# Nanobody mutants against a Paenibacillus STAS-like protein

The target, a STAS-like domain-containing protein from Paenibacillus: MEIKIQNIVGDNCITREDGQKVYELIFPLLQRKDVVTLDFNNIGVFTSPFLNSAIGPLFKDFSREELREQLLFVNINSVGKSLMKIVIENSSRYYSDEKFRKVHDDILSENEDDGEEN

The starting nanobody: DVQLVESGGGVVQPGGSLRLSCVASGYVSSINRVGWYRQAPGKEREKVAHILDSGSTNYADSAKGRFTISRDESKNTVYLQMNSLRPEDTAAYYCRALDEWGFDEYWGQGTLVTVSS

Computed backbone of the complex, before any changes:
């Protein structure tokens, strides 16, 4: 499945809201085990809020290994590539720690409720 | 600075078989995924199959049950075994290599497959 990002957000990947549109589009495709290719051709500007909103939350429900097999980022410029690498690394670590704490809390169950970790 | 060279194309009758090879050279340690794509005259290029560094494979519906992608790491070579060939398989076949997440992409120059009587 190939998705041209310009058709969804226009020429620039800037806002958290536009990032969430991308997230909501690709999440069900990933659930059905589709290989999803995000095509960033003609995108000039990238921001961390956009990429964190679009990609970061995927690590809550999919492992890094699952995403490595199903998700590709093509035609992305050098700034976007650098930011995406950071987002992937930070999100992978954050949600890996959250999953561990969530499983531990579920086993103990009932009377304690921890906030999300950064 | 990864180079891909395809070979093994040719003319074959319907029902025949061909084995395509894609030999990679240069900085090959960065490659995470190798795939075969094809483009018939007047049509868009389409995926046929890919293989990951983990060994996991993926096939387009048109290839399932007839084509097999495999890898020989000792020769830096990825193969596409094509069986039960049909006239609609006639196309230029291209090897594509990607690093992790698809950030860097490499293409071969292609090898021609013609299926006709």
């Amino acid at each position: 499945m190939e998705i041209k990002i310009q058709n969804i957000v226009g020429d620039n990947c800037i806002t958290r809201e536009d990032g969430q549109k991308v997230y909501e589009l690709i999440f069900p495709l990933l659930q059905r085990k589709d290989v999803v290719t995000l095509d960033f051709n003609n995108i000039g500007v990238f921001t961390s809020p956009f990429l964190n909103s679009a990609i970061g939350p995927l690590f809550k429900d999919f492992s890094r290994e699952e995403l490595r097999e199903q998700l590709l980022f093509v035609n992305i410029n050098s700034v976007g590539k650098s930011l995406m690498k950071i987002v992937i690394e930070n999100s992978s670590r954050y949600y890996s720690d959250e999953k561990f704490r969530k499983v531990h809390d579920d086993i103990l169950s009932e009377n304690e409720d921890d906030g999300e970790e950064n | 600075d990864v180079q891909l060279v395809e070979s093994g194309g040719g003319v074959v009758q319907p029902g025949g078989s061909l084995r395509l090879s894609c030999v990679a050279s240069g900085y090959v340690s960065s490659i995470n995924r190798v795939g075969w794509y094809r483009q018939a005259p007047g049509k868009e290029r389409e995926k046929v199959a890919h293989i990951l560094d983990s060994g996991s494979t993926n096939y387009a519906d048109s290839a399932k049950g007839r084509f097999t992608i495999s890898r020989d790491e000792s020769k830096n070579t990825v193969y596409l075994q094509m069986n039960s060939l049909r006239p609609e398989d006639t196309a230029a076949y291209y090897c594509r290599a990607l690093d992790e997440w698809g950030f860097d992409e490499y293409w071969g120059q292609g090898t021609l497959v013609t299926v006709s009587s």

The site spans target helices bearing Leu67, Arg68, Glu69, Lys81, Met84, Lys85 and Ile88, a strand from Leu71 to Val74, and loop residues Val35, Asn75 and Ile76. The nanobody meets it with three binding loops, CDR1, CDR2 and CDR3. Numbering is sequential along each chain and follows no antibody scheme.

All structures and effects on binding here are computed, not measured. Each mutant alters the baseline, the best design so far, and is compared with it. Changed residues always belong to the nanobody.

## Leu98Asp and Phe103Tyr

What do Leu98Asp and Phe103Tyr do in CDR3? They make a poorer predicted binder. Leu98 rests against target Leu72, which Asp only grazes. Tyr103 keeps the Phe contacts with target Phe73, Lys81, Met84 and Lys85 but loses Ile76. Both changes bring polar groups to greasy surfaces, so either could be responsible.

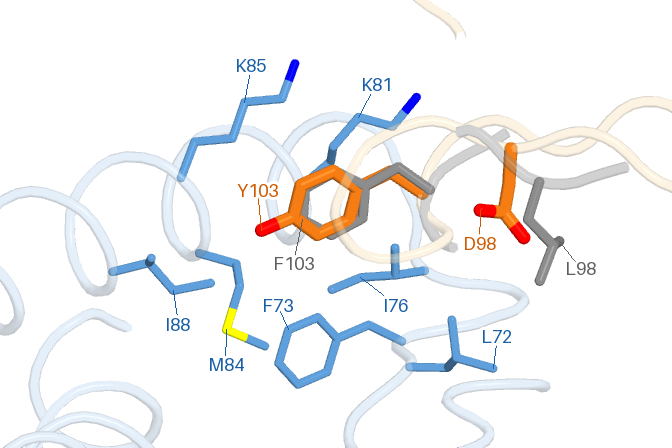
Leu98Asp and Phe103Tyr near target Leu72, Phe73 and Met84, with old side chains gray, new ones orange and target residues blue. These views use one predicted model apiece and draw its polar contacts as dashes; the discussion ignores those that don't recur across predictions.

## Leu52Phe and Glu100Arg

How does Leu52Phe in CDR2 fare with Glu100Arg in CDR3? This is a far poorer predicted binder, with no reliable placement on the target. In the baseline, Leu52 lies against target Glu69 and Glu100 forms a salt bridge with target Arg68. Repulsion between arginines is plausible, though the bulkier Phe may also interfere.

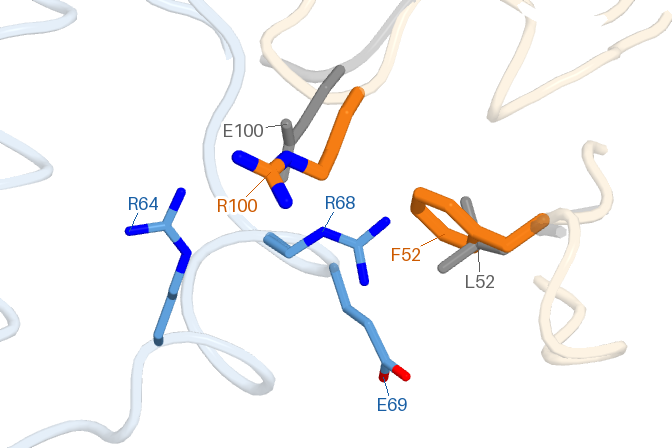
Leu52Phe and Glu100Arg laid onto the earlier pose, beside target Arg64, Arg68 and Glu69.

## Trp101Arg and Phe103Ile

What follows from Trp101Arg and Phe103Ile in CDR3? The mutant is a much poorer predicted binder, and its docking is uncertain. Trp101 normally nestles among target Leu67, Arg68, Phe73 and Ile88, its backbone hydrogen-bonded to that of Phe73. Removing it along with the neighboring Phe ring probably dismantles the hydrophobic core of the interface.

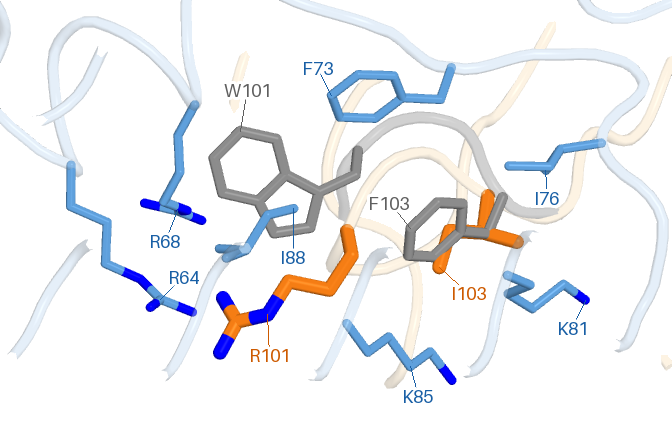
Trp101Arg and Phe103Ile laid onto the earlier pose, near target Arg68, Phe73 and Ile88.

## Val28Ile

Does Val28Ile in CDR1 matter? Predicted binding is about the same, and the baseline stays. Neither side chain makes lasting contact with the target. Elsewhere, nanobody Ser56 loses its hydrogen bond to target Glu69 at no evident cost.

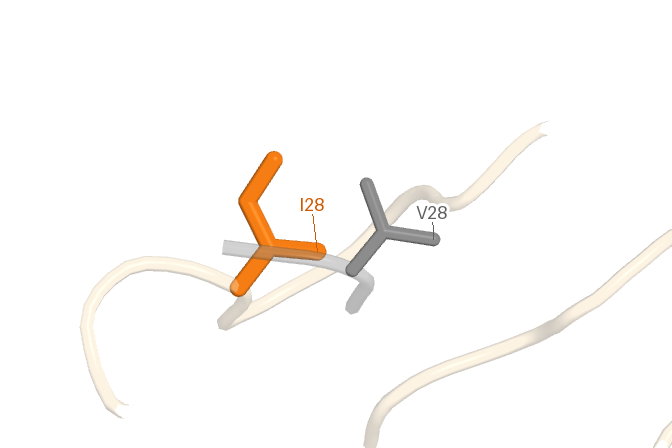
Val28Ile, with no target residue close enough to draw.

## Glu100Asp and Phe103Ile

What happens with Glu100Asp and Phe103Ile in CDR3? A far poorer predicted binder results, lacking a dependable pose. Asp retains the charge that pairs with target Arg68, whereas Ile cannot reproduce a flat ring against target Phe73 and Met84. That makes Ile the likelier cause, without isolating it.

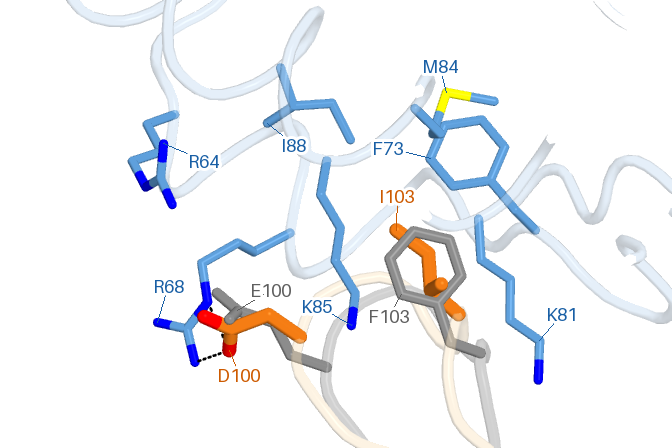
Glu100Asp and Phe103Ile near target Arg68, Phe73 and Met84.

## Phe103Leu

What does Phe103Leu do alone? It yields a much poorer predicted binder that cannot be placed with confidence. Leu is hydrophobic too, so greasiness seems insufficient here. The size and shape of Phe probably suit the space between target Phe73, Ile76, Lys81, Met84 and Lys85.

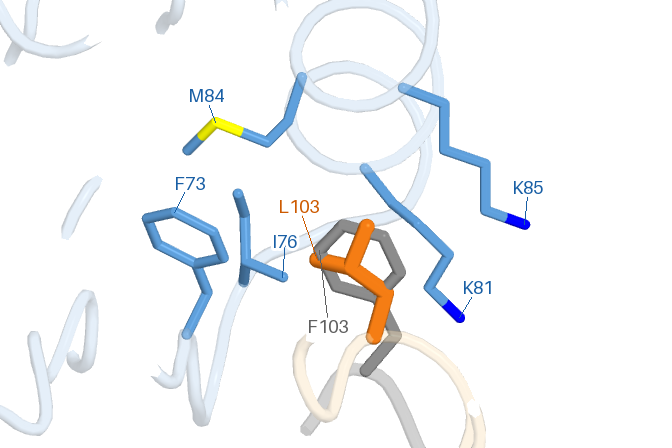
Phe103Leu among target Phe73, Ile76, Lys81, Met84 and Lys85.

## Leu52Pro and Phe103Trp

How do Leu52Pro in CDR2 and Phe103Trp in CDR3 compare with the baseline? Together they give a far poorer predicted binder with no settled pose. Pro may distort the backbone where Leu meets target Glu69, while Trp may crowd the space beside target Phe73. Their effects cannot be separated here.

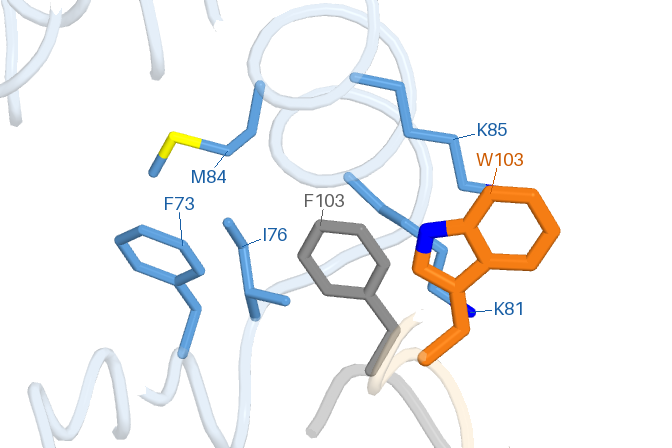
Phe103Trp laid onto the earlier pose, near target Phe73, Lys81 and Met84.

## Leu52Lys and Arg96Trp

What comes of Leu52Lys in CDR2 with Arg96Trp in CDR3? The pair makes a poorer predicted binder. Lys52 keeps the contact with target Glu69 and adds a salt bridge, while the hydrogen bond to Glu69 passes from nanobody Ser56 to Ser54. Trp96 loses Arg's faint contact with target Val74. These contacts do not explain the decline, but a new salt bridge evidently guarantees nothing.

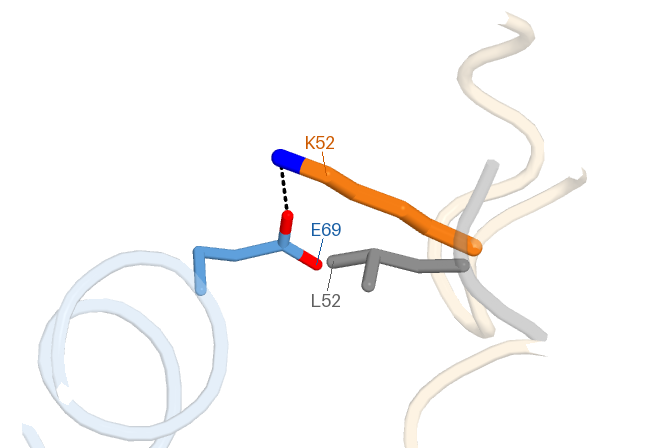
Leu52Lys beside target Glu69.

## Leu98Phe and Glu100Asp

Where do Leu98Phe and Glu100Asp in CDR3 lead? This mutant is a better predicted binder and becomes the baseline. Phe98 lies against target Leu72, as Leu did, and Asp100 preserves the salt bridge to target Arg68. Nanobody Ser56 loses its hydrogen bond. A broader ring or a shorter, less flexible acid could improve the fit, but neither earns sole credit.

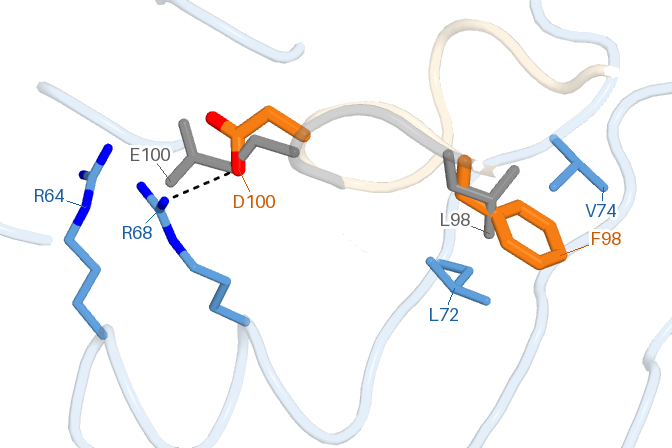
Leu98Phe and Glu100Asp near target Arg68, Leu72 and Val74.

## Ser56Arg

What is the effect of Ser56Arg in CDR2? It gives a better predicted binder and is carried forward. Ser now only brushes target Glu69, whereas the long, positive Arg forms a salt bridge with it, the likely source of the gain. Nanobody Phe103 also acquires a backbone hydrogen bond to target Lys81.

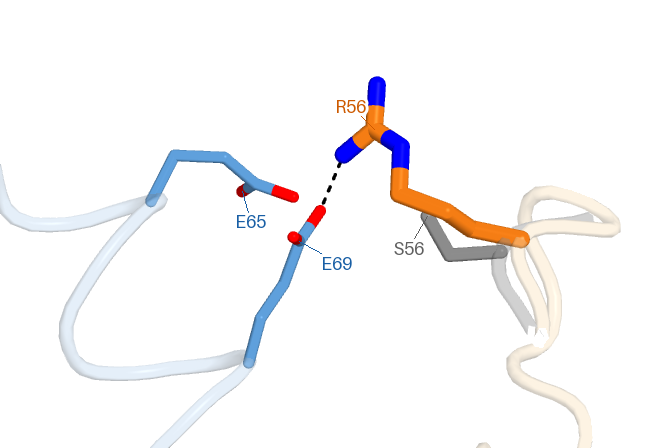
Ser56Arg beside target Glu65 and Glu69.

## Asn32Phe

How does Asn32Phe in CDR1 perform? It is neither a better nor a poorer predicted binder, and is not kept. The ring leans on target Arg68, which Asn by now hardly reaches. Nanobody Asp100 and Trp101 gain contact with target Arg68 and Leu71, respectively, but nanobody Asp53 loses its salt bridge to Arg68. Gains and losses may cancel.

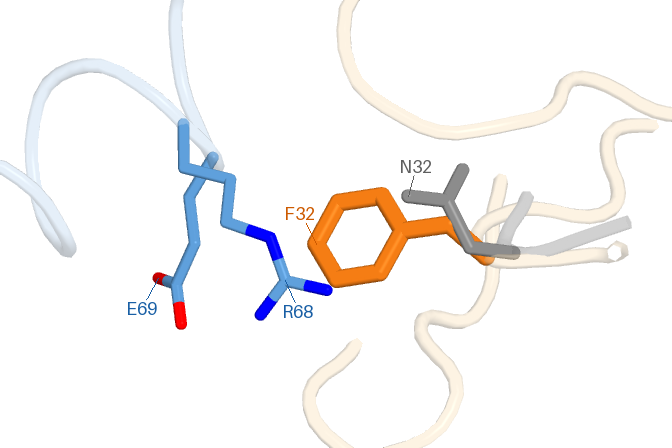
Asn32Phe beside target Arg68 and Glu69.

## Asp99Thr and Glu105Asp

What do Asp99Thr and Glu105Asp bring to CDR3? The result is a better predicted binder, and both enter the baseline. Position 99 has no lasting target contact either way. Glu105 rests on target Val74, while the shorter Asp just skims Val74 and Asn75. Nanobody Asp100 now fits against target Arg68. The changed residues' contacts do not explain the gain, which may reflect loop shape.

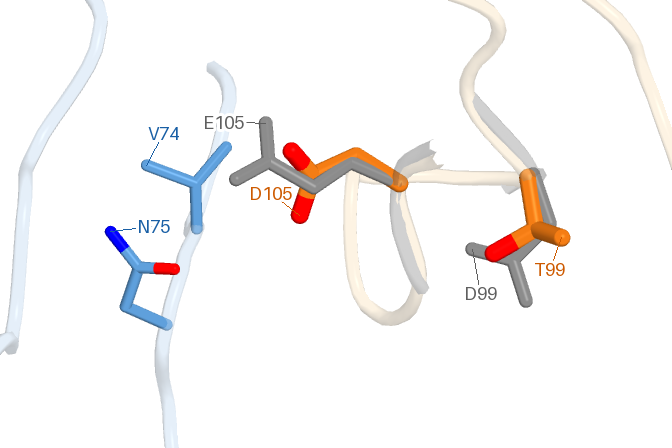
Asp99Thr and Glu105Asp, with target Val74 and Asn75.

## Gly102Tyr

What does Gly102Tyr do in CDR3? It produces a far poorer predicted binder whose position is unresolved. Gly102 sits between the nanobody's Trp101 and Phe103, lightly touching target Leu72, Phe73 and Val74. A large ring probably finds no room against that strand, or the loop needs a backbone shape that glycine allows.

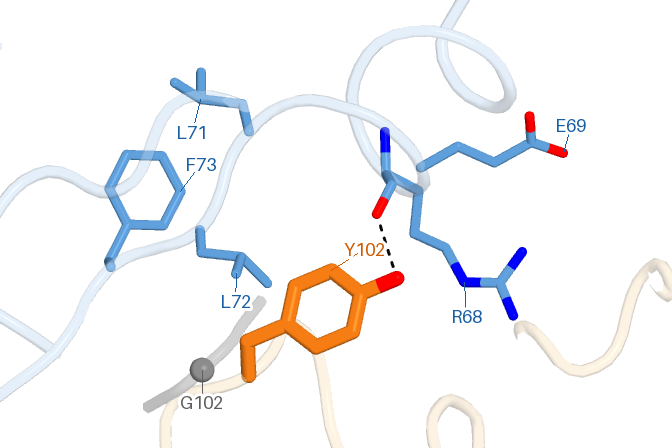
Gly102Tyr near target Leu71, Leu72 and Phe73.

## Arg56Asn and Phe103Glu

How does Arg56Asn in CDR2 combine with Phe103Glu in CDR3? The mutant is a much poorer predicted binder. Asn56 trades the salt bridge with target Glu69 for a hydrogen bond and close contact. Glu103 gains a salt bridge to target Lys85 and a backbone hydrogen bond to Phe73, but gives up the ring's packing against Phe73 and Met84. Nanobody Phe98 and Asp100 also lose packing against target Val74 and Arg68. The new polar bonds apparently cannot repay these losses.

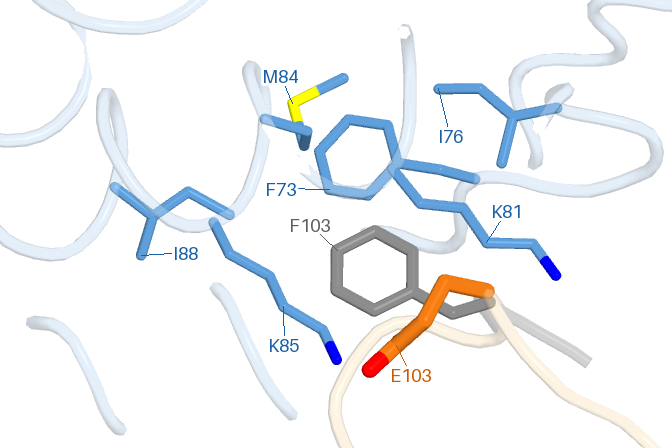
Phe103Glu among target Phe73, Lys81, Met84 and Lys85.

## Trp101Val

What happens when CDR3 carries Trp101Val alone? It is a far poorer predicted binder, without a trustworthy pose. Val could in principle keep the backbone hydrogen bond to target Phe73, but is probably too small to span Leu67, Arg68, Phe73 and Ile88. This single change points to the Trp side chain as an anchor.

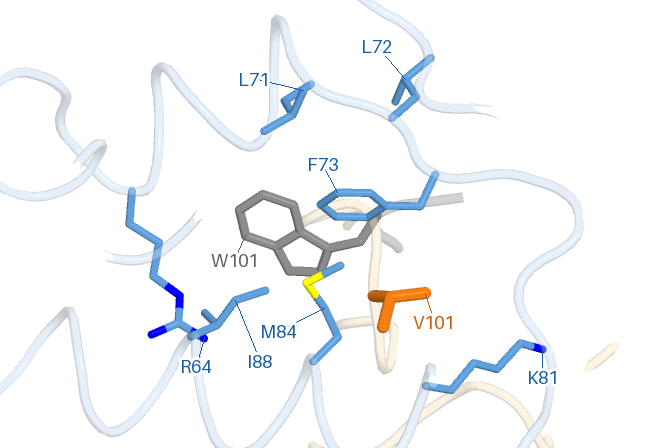
Trp101Val near target Leu71, Phe73 and Ile88.

## His50Leu and Phe103Trp

What about His50Leu in CDR2 with Phe103Trp in CDR3? They make a poorer predicted binder. Leu50 meets target Val35, as His did. Trp103 extends to target Ile76 and Ile88 but loses the backbone hydrogen bond to Lys81. Nanobody Arg33 and Asn58 gain packing against target Glu69 and Val35, respectively. Wider contact need not mean better fit, though either change could cause the decline.

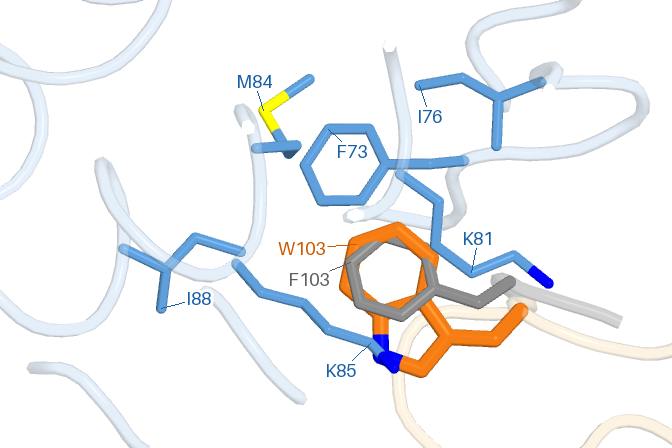
Phe103Trp among target Phe73, Ile76, Lys81 and Ile88.

## Asp100Glu and Phe103Lys

How do Asp100Glu and Phe103Lys in CDR3 turn out? A poorer predicted binder emerges. Glu100 keeps the salt bridge to target Arg68 but loses the snug contact. Lys103 retains its packing and backbone hydrogen bond with target Lys81, yet leaves Phe73, Met84 and Lys85. Lost packing plausibly costs binding, although the contacts do not reveal why this mutant suffers less than the earlier one carrying Leu103.

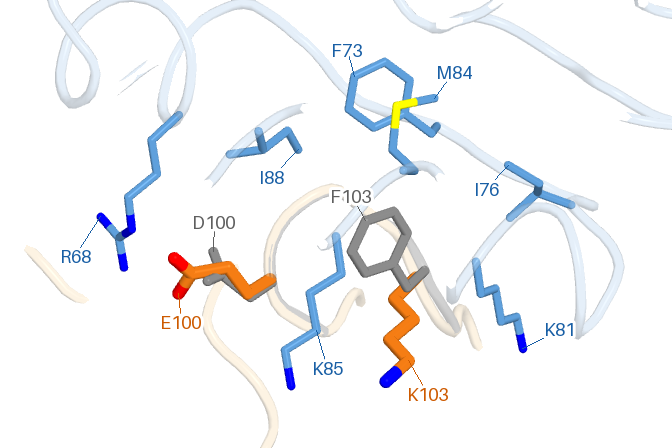
Asp100Glu and Phe103Lys near target Arg68, Phe73 and Lys81.

## Arg33Ala and Asp105Ser

What results from Arg33Ala in CDR1 and Asp105Ser in CDR3? This is a much poorer predicted binder. Arg33 hydrogen-bonds to the backbone of target Arg68 and Glu69 and lies along Leu72, whereas Ala retains only a trace of the Leu72 contact. Ser105 loses Asp's light contacts, and nanobody Asp100 sits less closely against Arg68. Losing Arg33 is the likelier cause, though it is not tested alone.

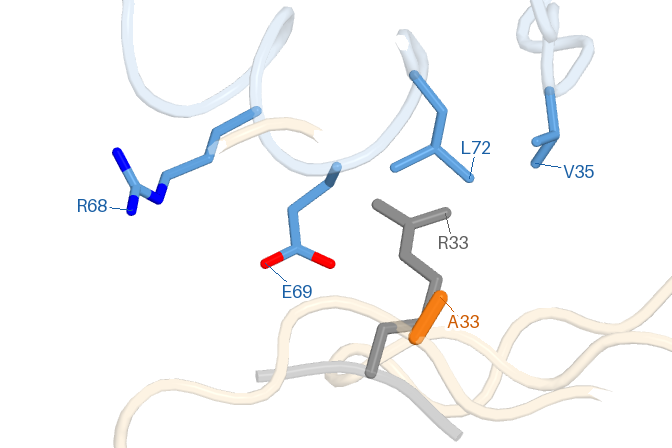
Arg33Ala near target Arg68, Glu69 and Leu72.

## Asn32Tyr

What does Asn32Tyr do in CDR1? It makes a better predicted binder and becomes the baseline. Its ring rests against target Arg68, which Asn only grazes, and aromatic rings often pair well with arginine. Phe made the same contact without a gain, so the hydroxyl or the intervening CDR3 changes may matter. The contacts do not settle which.

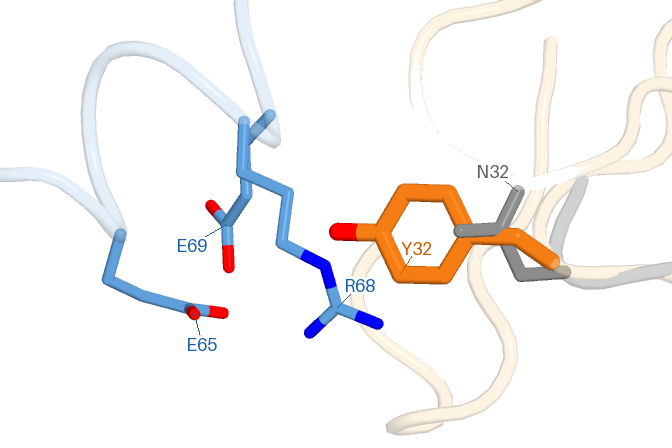
Asn32Tyr beside target Glu65, Arg68 and Glu69.

## What the target wants from a binder

The best design overall is: DVQLVESGGGVVQPGGSLRLSCVASGYVSSIYRVGWYRQAPGKEREKVAHILDSGRTNYADSAKGRFTISRDESKNTVYLQMNSLRPEDTAAYYCRAFTDWGFDDYWGQGTLVTVSS

It carries Asn32Tyr, Ser56Arg, Leu98Phe, Asp99Thr, Glu100Asp and Glu105Asp, and is a far better predicted binder than the starting nanobody, with a confidently modelled interface.

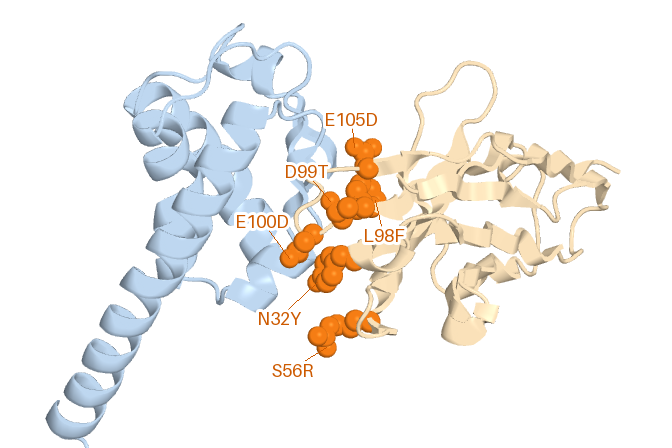
The whole final complex, with the target pale blue, the nanobody pale orange and side chains that differ from the start as orange spheres.

The predictions favor a CDR3 core of Trp101, Gly102 and Phe103: two aromatic anchors around target Phe73, separated by a residue with no side chain. Beside it they favor a hydrophobic residue at nanobody position 98, here Phe, covering target Leu72 and Val74.

Around this core, they favor complementary partners for the target's charges. Nanobody Asp100 and Tyr32 engage target Arg68, Arg56 pairs with target Glu69, and Asp104 pairs with target Lys81, although position 104 is never varied. Nanobody Arg33 appears worth keeping for its hydrogen bonds to the target backbone.

The predictions argue against shrinking Trp101, adding bulk at Gly102 or replacing Phe103, since every mutant with such a change fares worse. On the weaker evidence of paired changes, they also discourage an acid at 98, a positive charge at 100, and replacing His50 or Leu52.